The binder covers a patch of an AsnC family transcriptional regulator from Actinomycetota, made up of a helix, a neighbouring strand and the loop between them. The binder is an 86-residue minibinder that meets this surface mainly with its first helix and first strand.

Target sequence: MITGYRATVDLRALNRPVQALLAVRIRPPSREVIEGFKTYLMTLPEVLSVYVVAGSDDFLVHVAVPDVDRLHAFLMDRFSGRREVVDFRSSIIYQHVAGEAIAPLE

Starting binder sequence: FSDLLHRVFALAAELLERRPPDVPASLELDGRRNADGSVTITITFTYGGRVVASVTASEGDSRALVRRRVRAALRDLRALARELAQ

This is the structural model for those sequences.
């Protein structure tokens, strides 16, 4: 069953070649704070996708920006200044390999 | 102190971009909120399986202390840059 169509986008052509993954932990981890932070992340144009996870972290966030200066500013402006963020860890992505096809697994 | 940390982050990112494809490397920027509400930032650059440079600075650290730590990290990154140019 196909539920939709999506085009693959070249992030370099969109002037967003620099990517990073962020692991974020928030406090308190209440439903209200988690939903509020999720909503906040979805407003940020730098954010490609958000994963709400169960574990030592609460969110995994994939971001794409034009350059490393903009990445540094983004991390400092959007995360280090938020009171609910107790820690975050970011790693620059230097290679991304996507799977080619989606098929059922047996 | 963000402007001082940015210098380390930028040079490390340049080295990561120029790394040989078969050498593992990483650049991480981490933040942690302390009990008093202040934030501590750590930037760590790893190359070839070892930490080449690391700098930590907190809100409230004197600018002189942060500048000293940043200079040390930049020195370590520049030493790696010279090795790679040979």
């Amino acid at each position: 069953m196909i539920t939709g169509y999506r085009a693959t986008v070249d992030l370099r052509a969109l002037n967003r070649p620099v990517q990073a993954l962020l692991a974020v932990r928030i406090r308190p981890p209440s439903r209200e704070v988690i939903e509020g932070f999720k909503t906040y992340l979805m407003t940020l144009p730098e954010v490609l996708s958000v994963y709400v996870v169960a574990g030592s972290d609460d969110f995994l966030v994939h971001v794409a920006v034009p350059d490393v200066d903009r990445l540094h500013a983004f991390l400092m402006d959007r995360f280090s200044g938020r009171r609910e963020v107790v820690d975050f860890r970011s790693s620059i992505i230097y290679q991304h390999v996507a799977g080619e096809a989606i098929a059922p697994l047996e | 102190f963000s402007d001082l940390l940015h210098r380390v982050f930028a040079l490390a990112a340049e080295l990561l971009e120029r790394r040989p494809p078969d050498v593992p490397a990483s650049l991480e920027l981490d933040g942690r909120r302390n009990a008093d509400g202040s934030v501590t930032i750590t930037i760590t650059f790893t190359y070839g399986g070892r930490v080449v440079a690391s700098v930590t600075a907190s809100e409230g650290d004197s600018r002189a202390l942060v500048r000293r730590r940043v200079r040390a990290a930049l020195r370590d990154l520049r030493a790696l840059a010279r090795e790679l140019a040979q």

All structures and binding effects here are computed, not measured. Each variant is made from, and compared with, the parent sequence, meaning the best design so far.

## Variant 1: a strand glycine

Q: What does Gly31→Phe do in the binder's first strand?

A: The modelled interface deteriorates. Phe31 keeps the backbone hydrogen bond to target Phe88 and adds packing around Ser80, Val85 and Asp87. However, binder Arg33 and Val39 lose their packing on the target loop, suggesting that the ring crowds its neighbours.

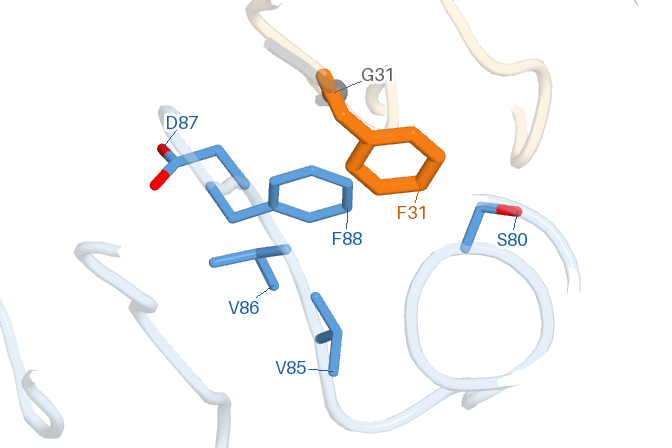
Gly31→Phe beside target Ser80, Val85, Asp87 and Phe88, with the old side chain gray, the new one orange and target residues blue. The close-ups each come from a single predicted structure, whose polar contacts are dashed; the text follows the consensus of the predictions, so the two can differ.

## Variant 2: the start of the helix

Q: How does Ser2→Asn fare?

A: It scores level with the parent sequence. Ser2 only grazes target His72 and Met76. Asn2 rests against Met76, but this peripheral contact seems to matter little.

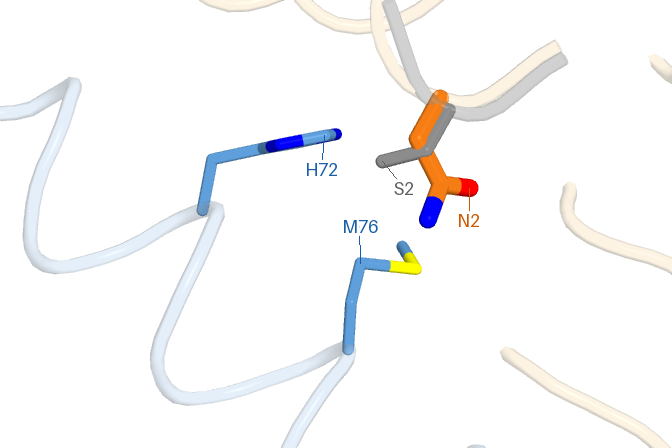
Ser2→Asn near target His72 and Met76.

## Variant 3: two hydrophobic positions

Q: What follows from Phe9→Val with Leu27→Phe?

A: The variant scores far below the parent sequence, and its position on the target cannot be modelled reliably. Originally, Phe9 lies against target Leu71 and His72, and Leu27 against Ile92. Shrinking one side chain or enlarging the other could spoil that fit.

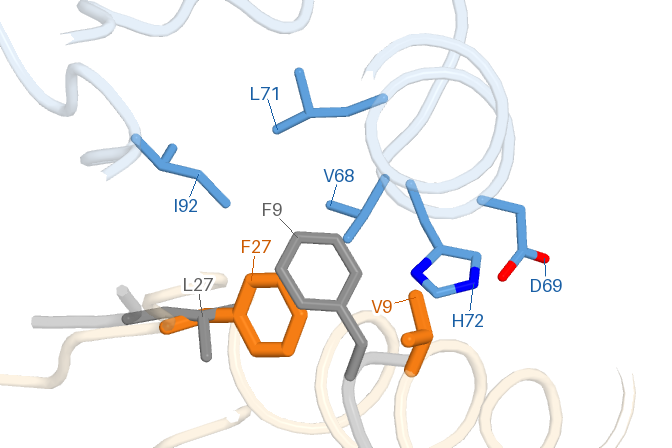
Phe9→Val and Leu27→Phe with target Leu71, His72 and Ile92.

## Variant 4: neighbouring helical turns

Q: What happens with His6→Leu and Ala10→Arg?

A: The modelled interface improves, and both substitutions are carried forward. Leu6 gives up histidine's hydrogen bond to target Asp69 but still packs on Asp69 and His72. Arg10 forms a salt bridge with Asp69, which alanine scarcely reached. That charge pairing plausibly helps, although neither substitution is tested alone.

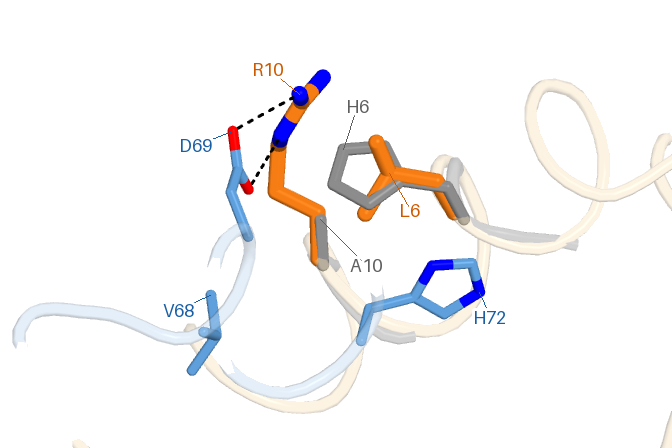
His6→Leu and Ala10→Arg facing target Val68, Asp69 and His72.

## Variant 5: helix and strand

Q: How do Leu5→Trp and Arg33→Met affect binding?

A: Together they are expected to reduce affinity sharply. Trp5 gains packing and a hydrogen bond at target His72, which leucine hardly touched. Met33 keeps the backbone pairing with Val86 but loses arginine's hydrogen bonds to the target backbone at Ser80, Arg82 and Val85. Methionine's side chain cannot donate such bonds, which may explain the decline.

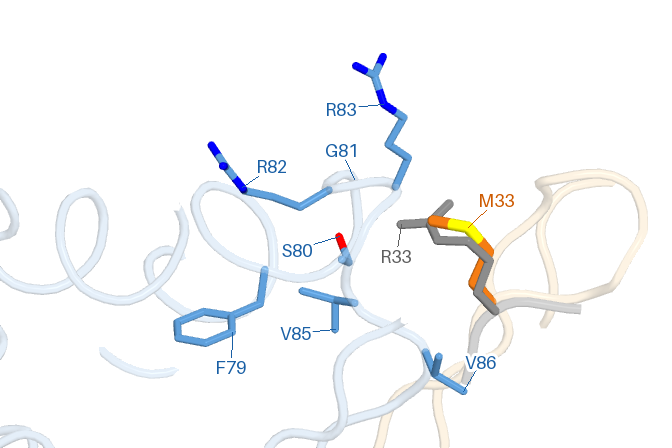
Arg33→Met beside target Ser80, Arg82, Arg83, Val85 and Val86.

## Variant 6: a binder loop

Q: Does Glu59→Ser change the prediction?

A: The modelled interface is essentially unchanged. Neither side chain makes steady contact with the target, and new packing elsewhere, by binder Phe1 and Arg32, brings no clear benefit.

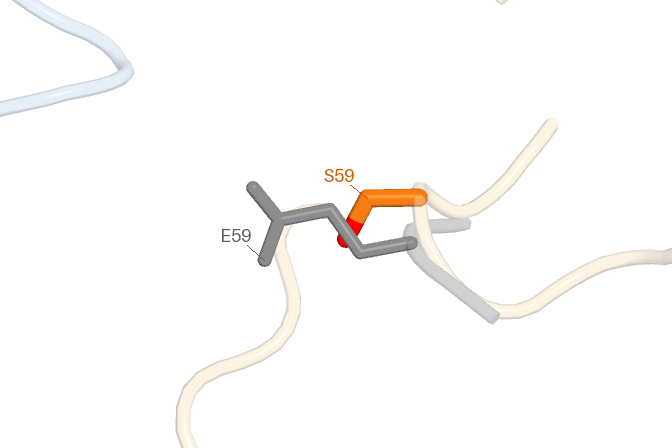
Glu59→Ser, with no target residue close enough to draw.

## Variant 7: two phenylalanines

Q: What comes of Leu6→Phe with Leu27→Phe?

A: Predicted affinity falls steeply. Phe6 adds target Val68 to leucine's contacts with Asp69 and His72. Phe27 still packs on Ile92 but loses its backbone hydrogen bond to it. The ring may disturb strand pairing, though Phe6 could also be responsible.

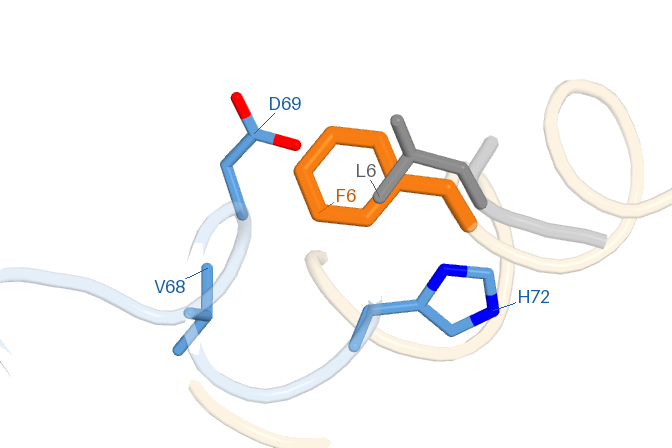
Leu6→Phe against target Val68, Asp69 and His72.

## Variant 8: a hydroxyl group

Q: What is the effect of Phe9→Tyr?

A: This variant scores above the parent sequence and replaces it. Tyr9 keeps the ring's packing on target Leu71 and His72, while a contact with Val68 drops away. The gain belongs to this single substitution, but the contacts do not explain it.

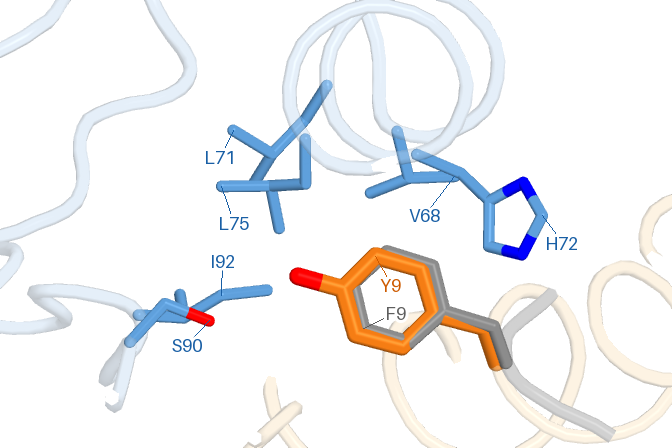
Phe9→Tyr among target Val68, Leu71, His72, Leu75, Ser90 and Ile92.

## Variant 9: a ring and an acid

Q: How does Leu6→Phe fare alongside Ala25→Glu?

A: The modelled interface deteriorates greatly. Phe6 again extends its packing to target Val68, while Glu25, like alanine, only brushes Tyr94. Phe6 is shared with Variant 7, so its bulk is a suspect, but it is never tested alone.

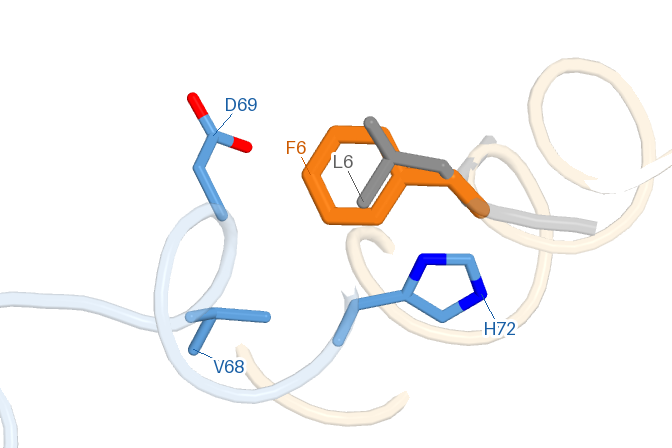
Leu6→Phe beside target Val68, Asp69 and His72.

## Variant 10: two helix positions

Q: What do Ser2→Ala and Tyr9→Glu do?

A: They are expected to reduce affinity substantially. Ala2 remains marginal to the interface. Glu9 hydrogen-bonds to target His72 but loses tyrosine's packing on Leu71. Placing a charge where a ring covered hydrophobic surface is the likelier cause.

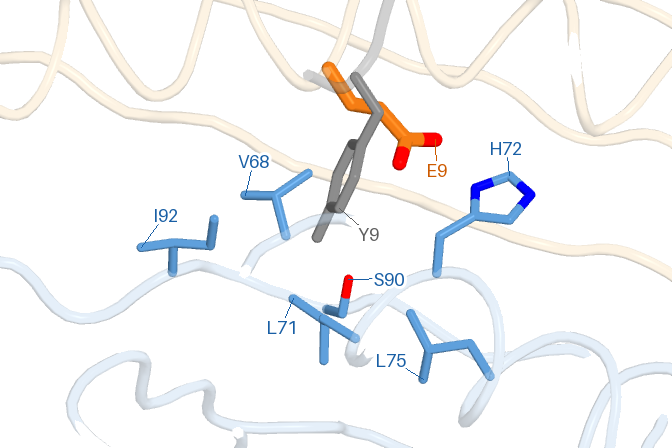
Tyr9→Glu near target Val68, Leu71 and His72.

## Variant 11: size and charge

Q: What results from Ala13→Ile with Arg33→Asp?

A: The pair scores far below the parent sequence. Ile13 touches target Val68, as alanine does. Asp33 retains only the backbone pairing with Val86, losing arginine's packing and hydrogen bonds along the loop. A short, negative side chain probably suits those backbone carbonyls poorly. This echoes Variant 5, though Ile13 may contribute.

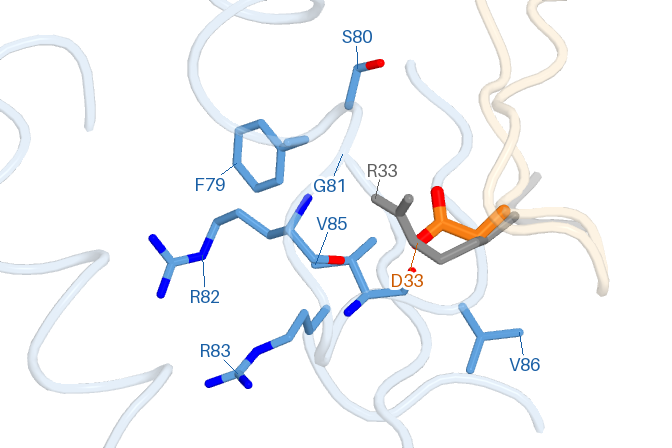
Arg33→Asp beside target Ser80, Arg82, Arg83, Val85 and Val86.

## Variant 12: along the strand

Q: How does the binder respond to Glu28→Asp and Gly31→Pro?

A: The modelled interface deteriorates severely, leaving no dependable binding arrangement. In the parent sequence, Glu28 rests on target Ser91 and Gly31 pairs with the backbone of Phe88. Proline lacks a backbone NH and distorts strands, so it is the more probable culprit.

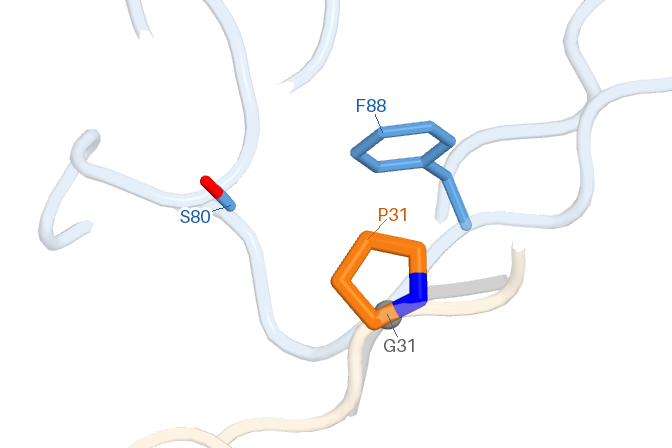
Gly31→Pro near target Ser80 and Phe88.

## Variant 13: adjacent strand residues

Q: What happens with Leu27→Gly and Glu28→Gln?

A: Expected affinity stays about the same. Gly27 loses leucine's packing on target Ile92 but keeps the backbone hydrogen bond. Gln28 adds a hydrogen bond to Ser91, and binder Tyr9 now reaches Ile92. These gains may compensate, and the backbone at position 27 may matter more than its side chain.

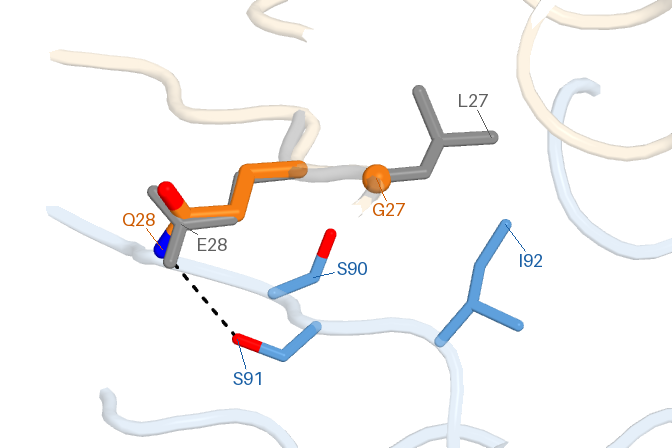
Leu27→Gly and Glu28→Gln opposite target Ser90, Ser91 and Ile92.

## Variant 14: histidine and arginine

Q: How do Leu6→His and Asp30→Arg compare with the parent sequence?

A: They score about level with it, so neither is kept. His6 restores the hydrogen bond to target Asp69. Arg30 packs on Arg89, as aspartate does, and adds a salt bridge with Asp87. Meanwhile, binder Leu27 loses its backbone bond to Ile92 and Glu28 leaves Ser91, possibly cancelling the gains.

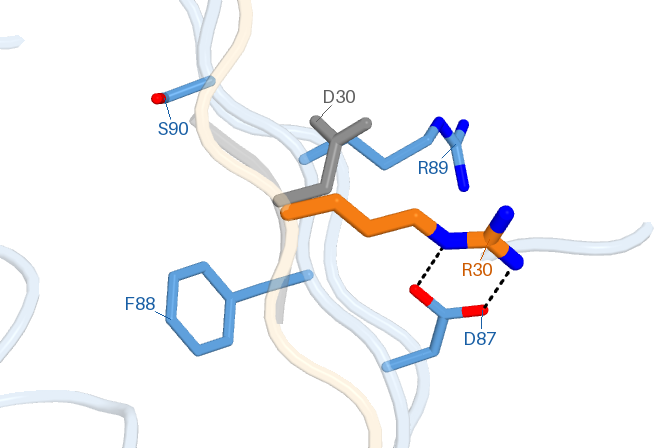
Asp30→Arg beside target Asp87 and Arg89.

## Variant 15: two polar rings

Q: What is predicted for Leu5→His with Glu28→Tyr?

A: The pair is expected to reduce affinity. His5 hydrogen-bonds to target His72 and packs on it and Met76, going beyond leucine's light touch. Tyr28 adds Arg89 to the existing Ser91 contact. These added contacts do not account for the decline.

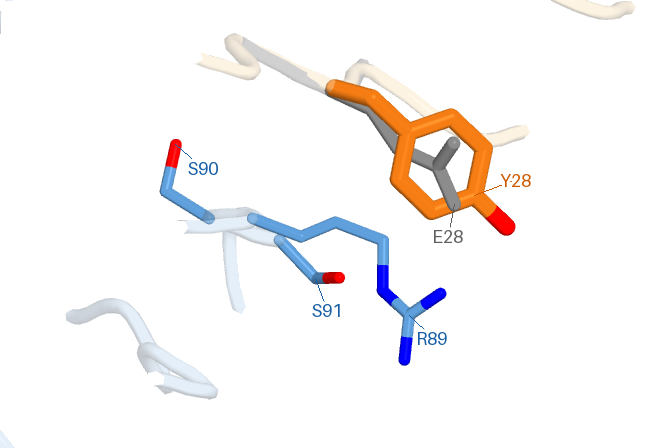
Glu28→Tyr across from target Arg89, Ser90 and Ser91.

## Variant 16: both ends of the helix

Q: What follows from Leu6→Tyr and Leu16→Pro?

A: The variant scores far below the parent sequence. Tyr6 keeps leucine's packing and hydrogen-bonds to target Asp69, but binder Arg10 loses its salt bridge there. Position 16 shifts from Ile92 to Tyr94, and binder Arg19 loses its Tyr94 contact. Proline may distort the helix, and the ring may displace Arg10.

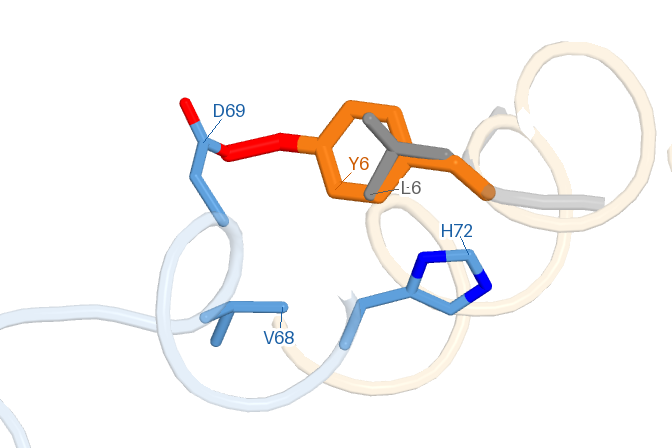
Leu6→Tyr facing target Val68, Asp69 and His72.

## Variant 17: two basic side chains

Q: What do Arg19→Lys and Asp30→Arg do together?

A: The modelled interface improves, and both substitutions are kept. Lys19 packs on target Tyr94, as arginine did. Arg30 forms the salt bridge with Asp87 despite lying close to the positive Arg89. Unlike in Variant 14, binder Leu27 keeps its backbone bond, which may let the bridge pay off. Neither substitution is isolated, so the credit remains uncertain.

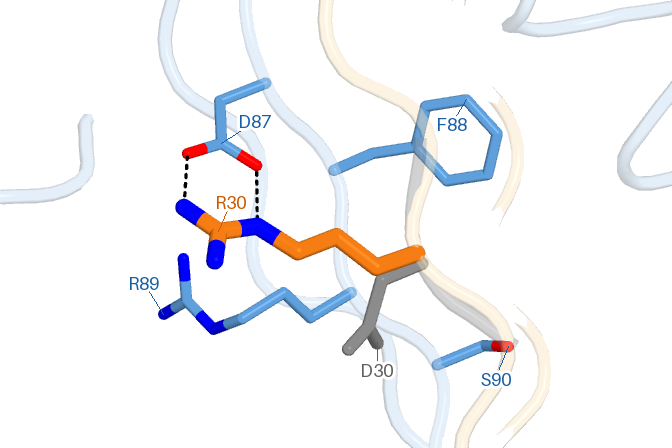
Asp30→Arg with target Asp87, Phe88, Arg89 and Ser90.

## The resulting design

Variant 17 is the best design overall, carrying His6→Leu, Phe9→Tyr, Ala10→Arg, Arg19→Lys and Asp30→Arg. It scores far above the starting binder, and its interface is predicted with confidence.

Final binder sequence: FSDLLLRVYRLAAELLERKPPDVPASLELRGRRNADGSVTITITFTYGGRVVASVTASEGDSRALVRRRVRAALRDLRALARELAQ

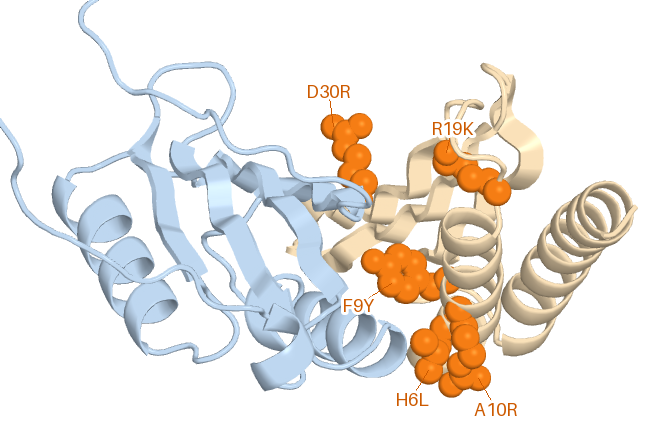
The final complex, with the target pale blue, the binder pale orange and side chains that differ from the start as orange spheres.

## What this target wants

Against the target helix, the predictions favor an aromatic ring at binder position 9, with tyrosine the best tested, covering Val68, Leu71 and His72. They also favor Leu6 paired with Arg10, whose positive charge meets target Asp69.

Along the target strand, they favor unbroken backbone pairing from binder positions 27, 29, 31 and 33 to Ile92, Ser90, Phe88 and Val86. Glycine suits position 31, and arginine at 33 supplies hydrogen bonds to the target loop. Arg30, facing target Asp87, is favored in combination with Lys19. Binder Leu29 provides hydrophobic packing on Leu75 and Phe88, though it is never varied.

The predictions argue against phenylalanine at position 31. With less certainty, because these substitutions come in pairs, they also argue against large rings at 6 or 27, valine or glutamate at 9, proline at 16 or 31, and replacing Arg33. Extra contacts alone are no guarantee of a better modelled interface.